Client: The target is a putative zinc ribbon domain-containing protein from Bacteroidota. Its sequence is: MEKFCQSCSMPLDSNEIRGTEKDGSKSNEYCIYCYKDGAFTSPNMSMKQMETIVKMQMEKRHIPANIITMAVEALPNLKRWKKNAL

The starting nanobody is: DVQLVESGGGLVQAGGSLRLSCAASGFTVSNYNMYWGRQAPGKGREWVSGIIRIGSSTAYASSVKGRFTISRDNAKNTLYLQMNNLKPEDTALYYCARIDIGAGDVGLDYWGQGTQVTVSS

Predicted structure:
């Protein structure tokens, strides 16, 4: 089971945060914001659009721009976005 | 339960060095994005440095770059801030934080109580 959402990096600390498979069971890899009923909630979203969402959430918490830039550079390493290397 | 406890602050002369520690419990430090911040008297909070869980990338505020170094020790579950060439303007309450990120609006901030650093001229 992954410790973080492999789409957006959200911690998977509780069952309420985990996304769902088609049979209603909890996802081992994705959070409820990214994954429902066995599919991504926004299947056509680009990694760049996900970066924008994560940046917006960090800006709400007044995190400095240099730290935000560093954090979003890690998103390409998540499983959802690495699939394009196949 | 997530807890962060800072230590290592004190009084030091300008040009001196200090090493701050942030002991974490309830989670593994290397698995999370970790940060140091500071707050000088009468001023707002300022982010000083961060270290990202993936790739161990680090970032620094321009005012401390080249003088401060963030690091972590997985065996001790501890975050560090090495502060060299200290200046009176570095005087502040220093705190560590775990700031979780993601697409949702559940952003969880965990903060320590802080450790005081006072740099005399």
């Amino acid at each position: 089971m992954e410790k973080f959402c492999q789409s957006c990096s959200m911690p998977l600390d509780s069952n309420e945060i985990r996304g769902t498979e088609k049979d209603g069971s909890k996802s081992n890899e994705y959070c409820i914001y990214c994954y429902k009923d066995g599919a991504f909630t926004s299947p056509n979203m680009s990694m760049k659009q996900m970066e924008t969402i994560v940046k917006m959430q960090m800006e709400k918490r007044h995190i400095p721009a240099n730290i935000i830039t560093m954090a979003v550079e890690a998103l390409p390493n998540l499983k959802r976005w690495k699939k394009n290397a196949l | 339960d997530v807890q962060l406890v800072e230590s290592g602050g004190g009084l030091v002369q300008a040009g001196g060095s200090l090493r701050l520690s942030c002991a974490a419990s309830g989670f593994t430090v290397s698995n999370y994005n970790m940060y140091w911040g500071r707050q000088a008297p009468g001023k707002g909070r300022e982010w000083v440095s961060g270290i990202i869980r993936i790739g161990s990338s680090t970032a620094y505020a321009s005012s401390v770059k080249g003088r401060f170094t963030i690091s972590r020790d997985n065996a001790k579950n501890t975050l560090y801030l090495q502060m060299n060439n200290l200046k009176p303007e570095d005087t502040a309450l220093y705190y560590c934080a775990r700031i979780d990120i993601g697409a949702g609006d559940v952003g969880l901030d965990y903060w320590g109580q802080g450790t005081q650093v006072t740099v005399s001229s």

Where does it sit?

Consultant: Across methionine-rich helices and neighbouring loops, a largely hydrophobic site with some charged residues. Every structure and outcome here is computed, with nothing measured at the bench. Numbering runs sequentially along each chain, without an antibody scheme. Each candidate makes substitutions in the best binder so far, the template.

Client: Binder Gly50 in CDR2 grazes target Ile67 and Met70, and Gly104 in CDR3 grazes target Met10, Tyr33 and Gln57. Do Gly50→Tyr and Gly104→Glu improve affinity?

Consultant: No, predicted affinity drops sharply, and no reliable pose emerges. Either glycine may occupy a space too tight for its replacement.

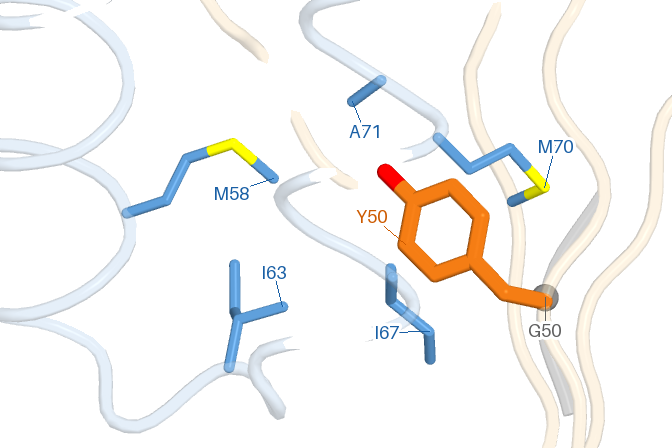
Gly50→Tyr overlaid on the template's pose near target Ile67 and Met70, with the old side chain gray, the new orange and the target blue. Only one of the repeated predictions is pictured each time, with dashes for its possible hydrogen bonds; some don't hold up in repeat predictions, and the text doesn't count them.

Client: Binder Ala59 in CDR2 touches target Met70, and Arg98 in CDR3 forms a salt bridge with target Asp13. Is Ala59→Tyr with Arg98→His the better binder?

Consultant: No, it is predicted worse. Tyr59 reaches target Met70 and Glu73, but His98 holds no lasting contact, and binder Ile52 leaves Met70. Shorter and mostly neutral, histidine probably cannot replace the salt bridge.

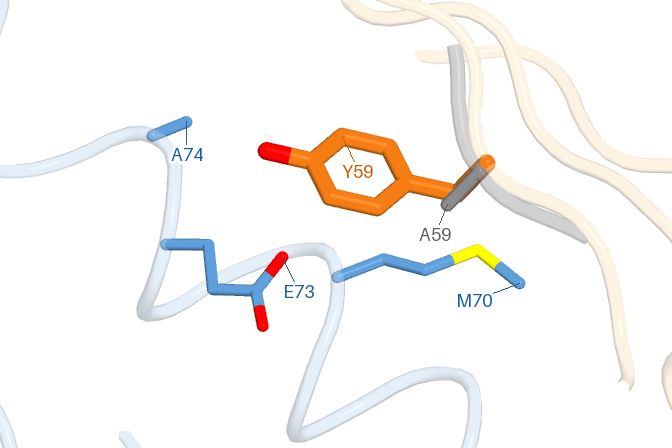
Ala59→Tyr near target Met70 and Glu73, with the old binder overlaid on the new pose.

Client: Binder Ile52 in CDR2 rests against target Met70 and Ala71. Should Ile52→Ser bind worse than the template?

Consultant: No, it is predicted to bind better and becomes the template. Ser52 keeps target Met70, while binder Ser57 and framework Trp47 gain hydrogen bonds to target Glu73 and the Arg61 backbone, respectively. Some CDR3 packing is lost, but the smaller residue may let CDR2 settle against the helix.

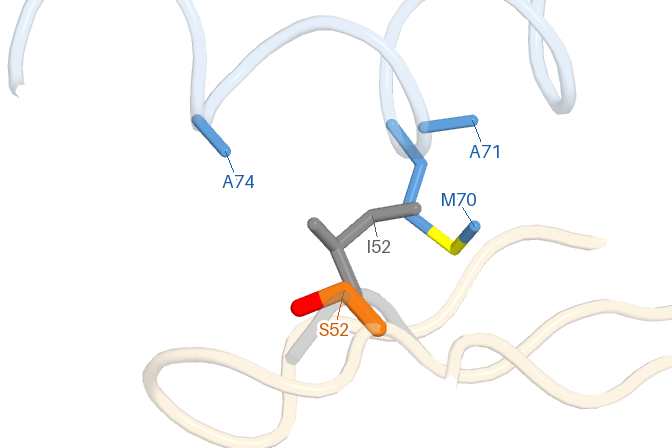
Ile52→Ser beside target Met70, Ala71 and Ala74.

Client: Binder Asn33 in CDR1 skims target Ala71, and Asp109 in CDR3 pairs with target Arg61. Do Asn33→Trp and Asp109→Trp give better affinity?

Consultant: No, much poorer predicted affinity. Trp33 covers target Met70 and Ala71, but Trp109 hardly reaches Arg61, and binder Tyr35 loses target Ile67. Added bulk apparently cannot offset a broken salt bridge and disturbed packing.

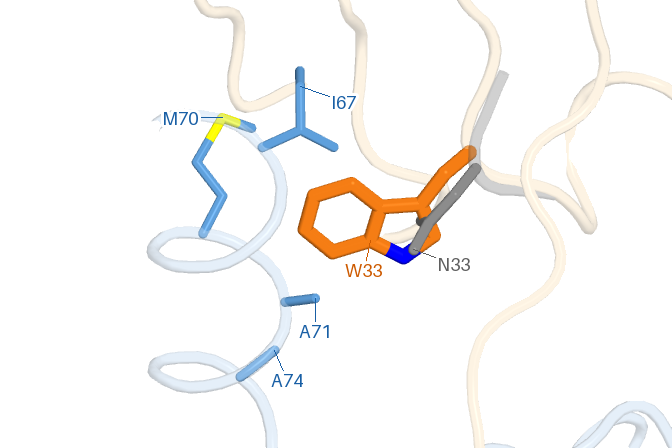
Asn33→Trp beside target Met70 and Ala71.

Client: Binder Ser52 touches target Met70, and Gly102 in CDR3 brushes target Cys8, Met10, Val54 and Gln57. Do Ser52→Lys and Gly102→Leu improve affinity?

Consultant: No, computed affinity falls steeply, with no dependable pose. Either larger side chain could crowd the interface.

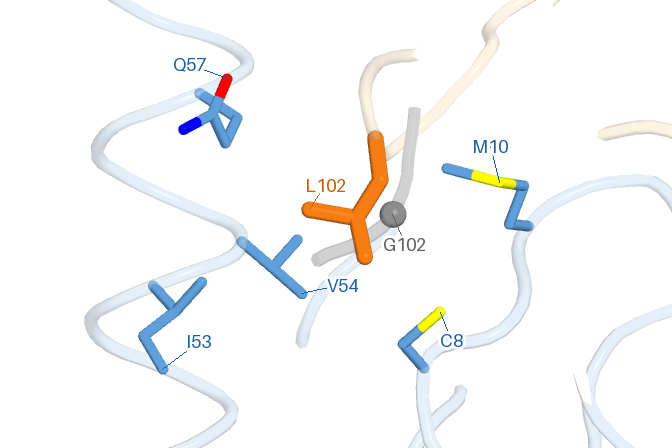
Gly102→Leu near target Cys8, Met10 and Val54.

Client: In CDR3, Gly104 only skims the target, while Val106 leans on target Tyr33. Is Gly104→Pro with Val106→Leu the better binder?

Consultant: Yes, predicted better, and both enter the template. Pro104 meets target Tyr33, Leu106 spans target Met10 and Tyr33, and binder Asp105 gains a salt bridge to target Arg61. Proline may stiffen the loop while leucine extends its hydrophobic reach, though this candidate cannot separate them.

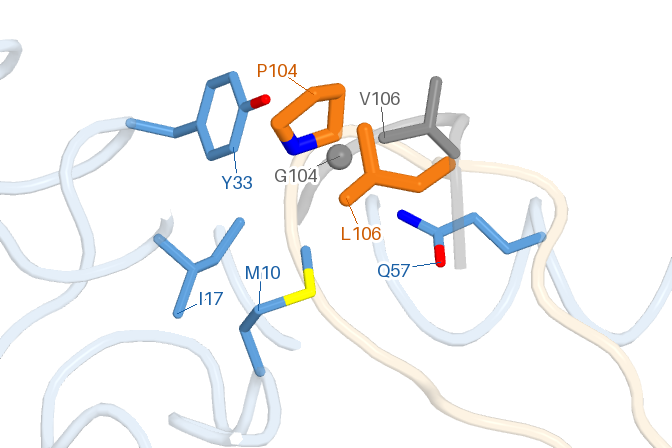
Val106→Leu and Gly104→Pro near target Met10, Tyr33 and Gln57.

Client: Binder Ala59 now contacts target Ile67 and Met70, and Arg98 pairs with target Asp13. Should Ala59→Gln with Arg98→Met bind worse?

Consultant: Yes, far worse by prediction, and the pose is uncertain. As with the earlier pair here, position 59 grows while 98 loses its charge, so either could be responsible.

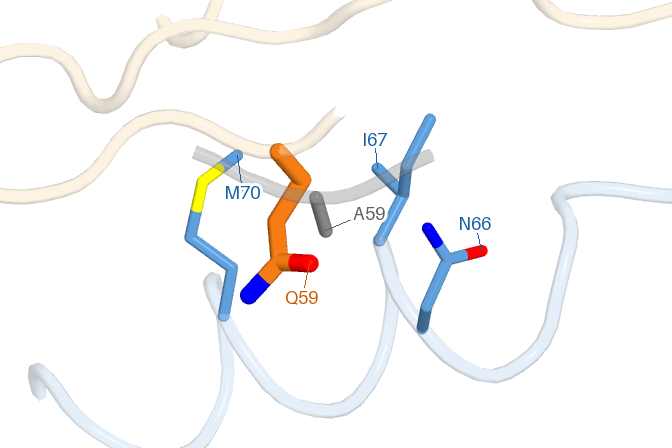
Ala59→Gln near target Asn66, Ile67 and Met70.

Client: In CDR3, Leu108 has no stable target contact, and Asp109 lies against target Arg61 in a salt bridge. Do Leu108→Pro and Asp109→Glu give better affinity?

Consultant: Yes, better predicted affinity, so both join the template. Pro108 meets target Pro11, and Glu109 preserves the bridge. Binder Tyr32 loses target Pro11 and Asp13, but binder Asp100 no longer sits near Asp13's like charge. New packing and reduced repulsion may both help.

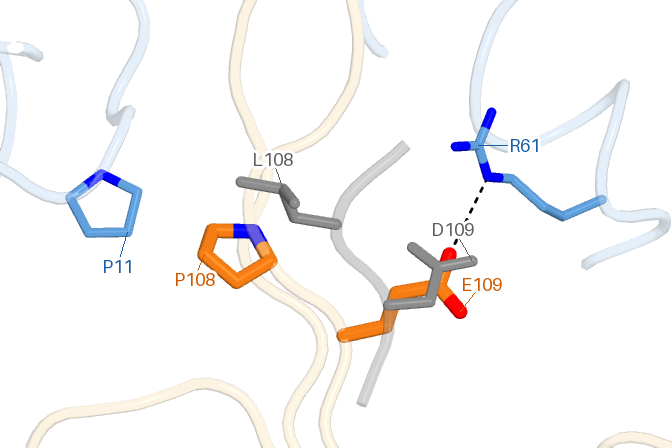
Asp109→Glu and Leu108→Pro with target Pro11 and Arg61.

Client: Binder Ile101 in CDR3 nestles among target Ser9, Val54, Met58 and Leu75. Does Ile101→Ser improve affinity?

Consultant: No, modelled affinity drops greatly. Of those partners, serine retains only Met58. A small polar group probably leaves this mostly hydrophobic pocket underfilled.

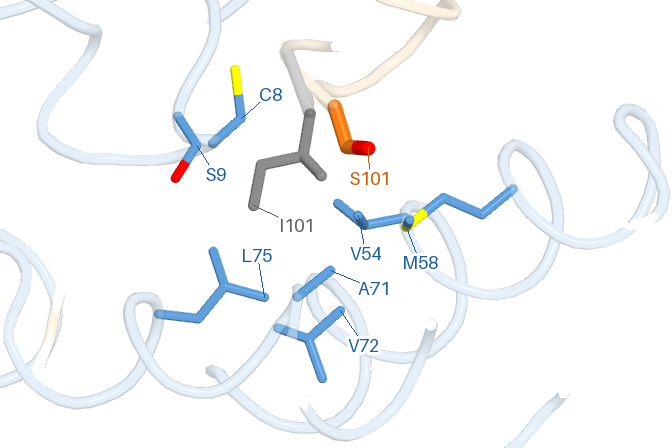
Ile101→Ser among target Ser9, Val54, Met58 and Leu75.

Client: In CDR2, Ser52 touches target Met70, and Ser57 hydrogen-bonds to target Glu73. Is Ser52→Met with Ser57→Arg the better binder?

Consultant: No, predicted far worse, without a trustworthy pose. Arginine could in principle pair with glutamate, but long side chains may not fit against this helix.

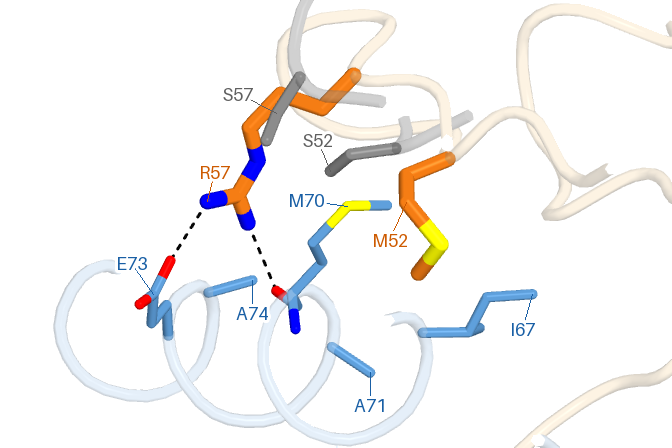
Ser57→Arg and Ser52→Met near target Met70 and Glu73.

Client: Binder Pro104 rests on target Tyr33. Should Pro104→Gly bind worse than the template?

Consultant: Yes, it is expected to bind far worse. Glycine only brushes target Met10, Tyr33 and Gln57. Binder Ile101 gains a backbone hydrogen bond to target Met10 but loses Leu75. This isolates proline's contribution, plausibly ring packing and loop rigidity.

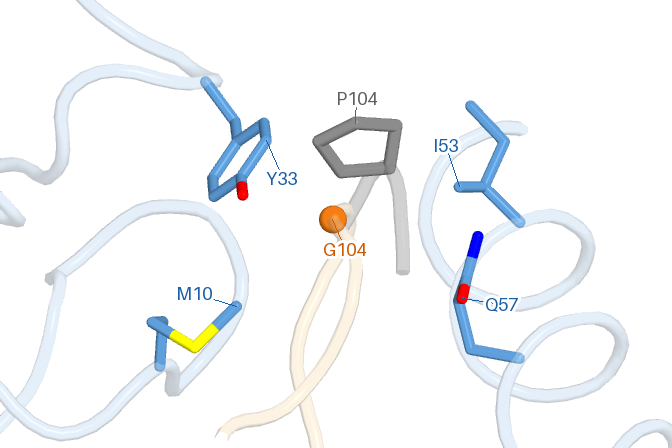
Pro104→Gly near target Met10, Tyr33 and Gln57.

Client: Binder Gly102 grazes target Cys8, Met10 and Val54, and Pro108 contacts target Pro11. Do Gly102→Trp and Pro108→Phe give better affinity?

Consultant: No, far poorer computed affinity. Trp102 lies against target Ser9 and Met10, but Phe108 finds no steady partner, and binder Ile101 loses target Ser9 and Leu75. The large rings may displace the loop.

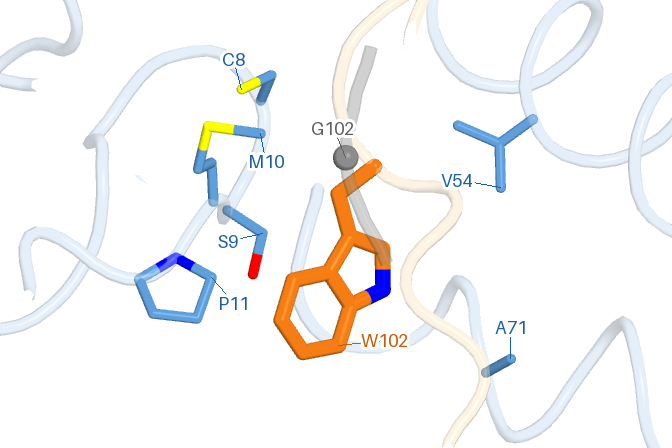
Gly102→Trp near target Cys8, Ser9 and Met10.

Client: Binder Arg53 in CDR2 lies on target Phe4 and hydrogen-bonds to target Ser9, while Asp105 in CDR3 pairs with target Arg61. Do Arg53→Ser and Asp105→Tyr improve affinity?

Consultant: No, predicted affinity drops heavily. Ser53 has no lasting contact, and Tyr105 trades the salt bridge for packing against target Tyr33. That probably fails to repay the polar interactions lost at both positions.

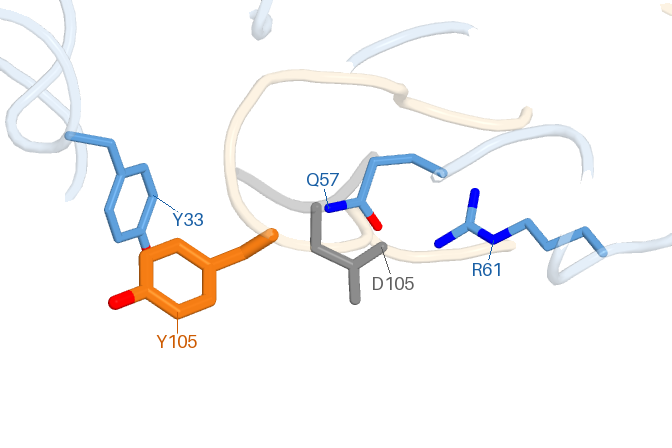
Asp105→Tyr near target Tyr33, Gln57 and Arg61.

Client: In CDR1, Tyr32 touches target Phe4, and Tyr35 touches target Ile67 and Met70. Is Tyr32→Ala with Tyr35→His the better binder?

Consultant: No, predicted much worse, with no convincing pose. Alanine removes a ring and histidine is smaller and more polar, so hydrophobic packing may suffer at either patch.

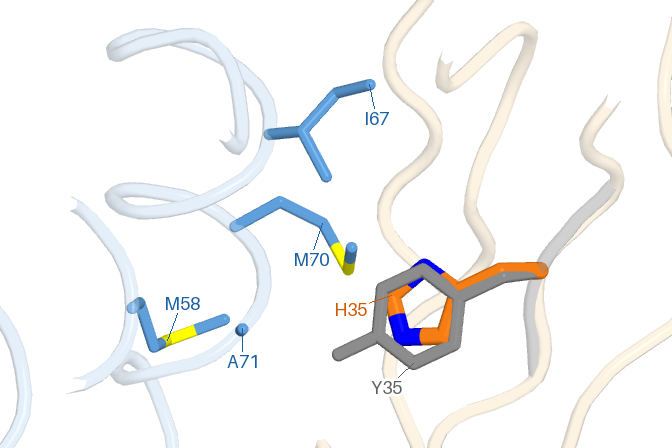
Tyr35→His overlaid on the template's pose near target Ile67 and Met70.

Client: Binder Leu106 now lies against target Gln57, Met58 and Arg61. Should Leu106→Val bind worse?

Consultant: Yes, far worse by prediction. Valine keeps target Gln57 and Arg61 but misses Met58, while binder Ile101 loses target Leu75 and binder Pro108 loses target Pro11. Leucine's extra length seems to help seat the whole loop.

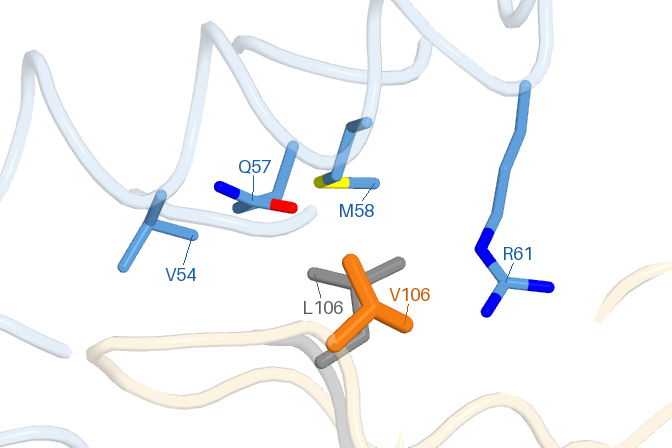
Leu106→Val beside target Gln57, Met58 and Arg61.

Client: In CDR3, Asp100 contacts target Pro11, and Pro104 contacts target Tyr33. Do Asp100→Val and Pro104→Asp give better affinity?

Consultant: No, much poorer modelled affinity, and no pose is firm enough to explain it. Losing proline is a plausible cause, given the glycine result, but valine's share is unknown.

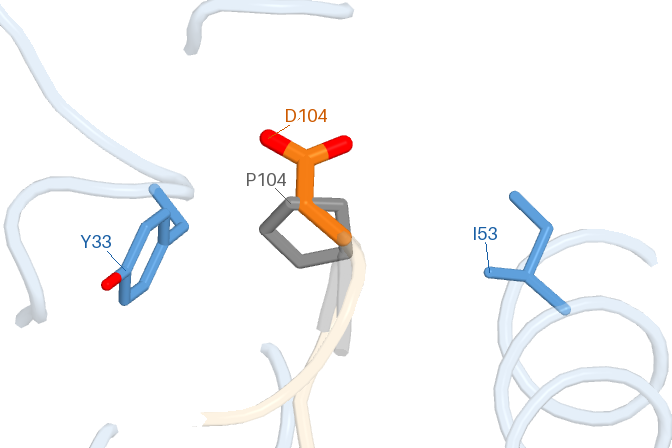
Pro104→Asp near target Tyr33 and Ile53.

Client: Which design comes out best overall?

Consultant: The one carrying Ile52→Ser, Gly104→Pro, Val106→Leu, Leu108→Pro and Asp109→Glu. It is predicted to bind far better than the start, with a confidently modelled interface. Its sequence is: DVQLVESGGGLVQAGGSLRLSCAASGFTVSNYNMYWGRQAPGKGREWVSGISRIGSSTAYASSVKGRFTISRDNAKNTLYLQMNNLKPEDTALYYCARIDIGAPDLGPEYWGQGTQVTVSS

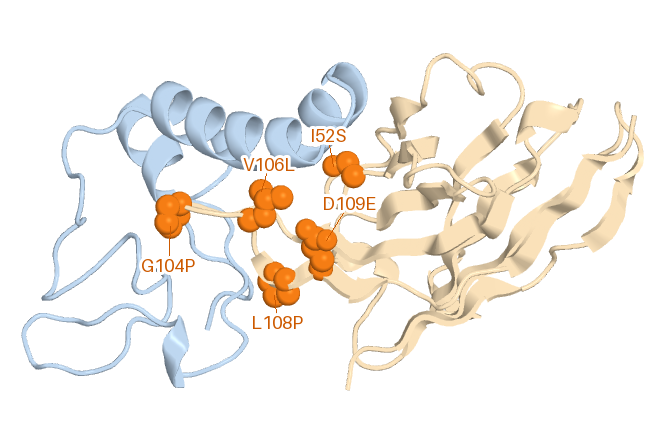
The final complex, with the target pale blue, the binder pale orange and side chains that differ from the start as orange spheres.

Client: What does this target want from a binder?

Consultant: The predictions favor a snug, hydrophobic CDR3: Ile101 against target Val54, Met58 and Leu75, Pro104 on target Tyr33, and Leu106 reaching target Met58. In CDR2 they favor a small Ser52 beside target Met70. Single substitutions support each choice.

Less directly, paired substitutions favor binder Pro108 on target Pro11, acidic residues at binder 105 and 109 for target Arg61, and binder Ser57 for target Glu73. They also favor keeping binder Tyr32 and Arg53 on target Phe4, and binder Tyr35 on target Ile67 and Met70.

Candidates that enlarge binder Gly50, Ala59 or Gly102, or replace Arg98, are all predicted worse, though none isolates the cause. The predictions thus argue against adding bulk where small residues meet the target, shortening CDR3's hydrophobic side chains, or trading salt bridges for aromatic rings.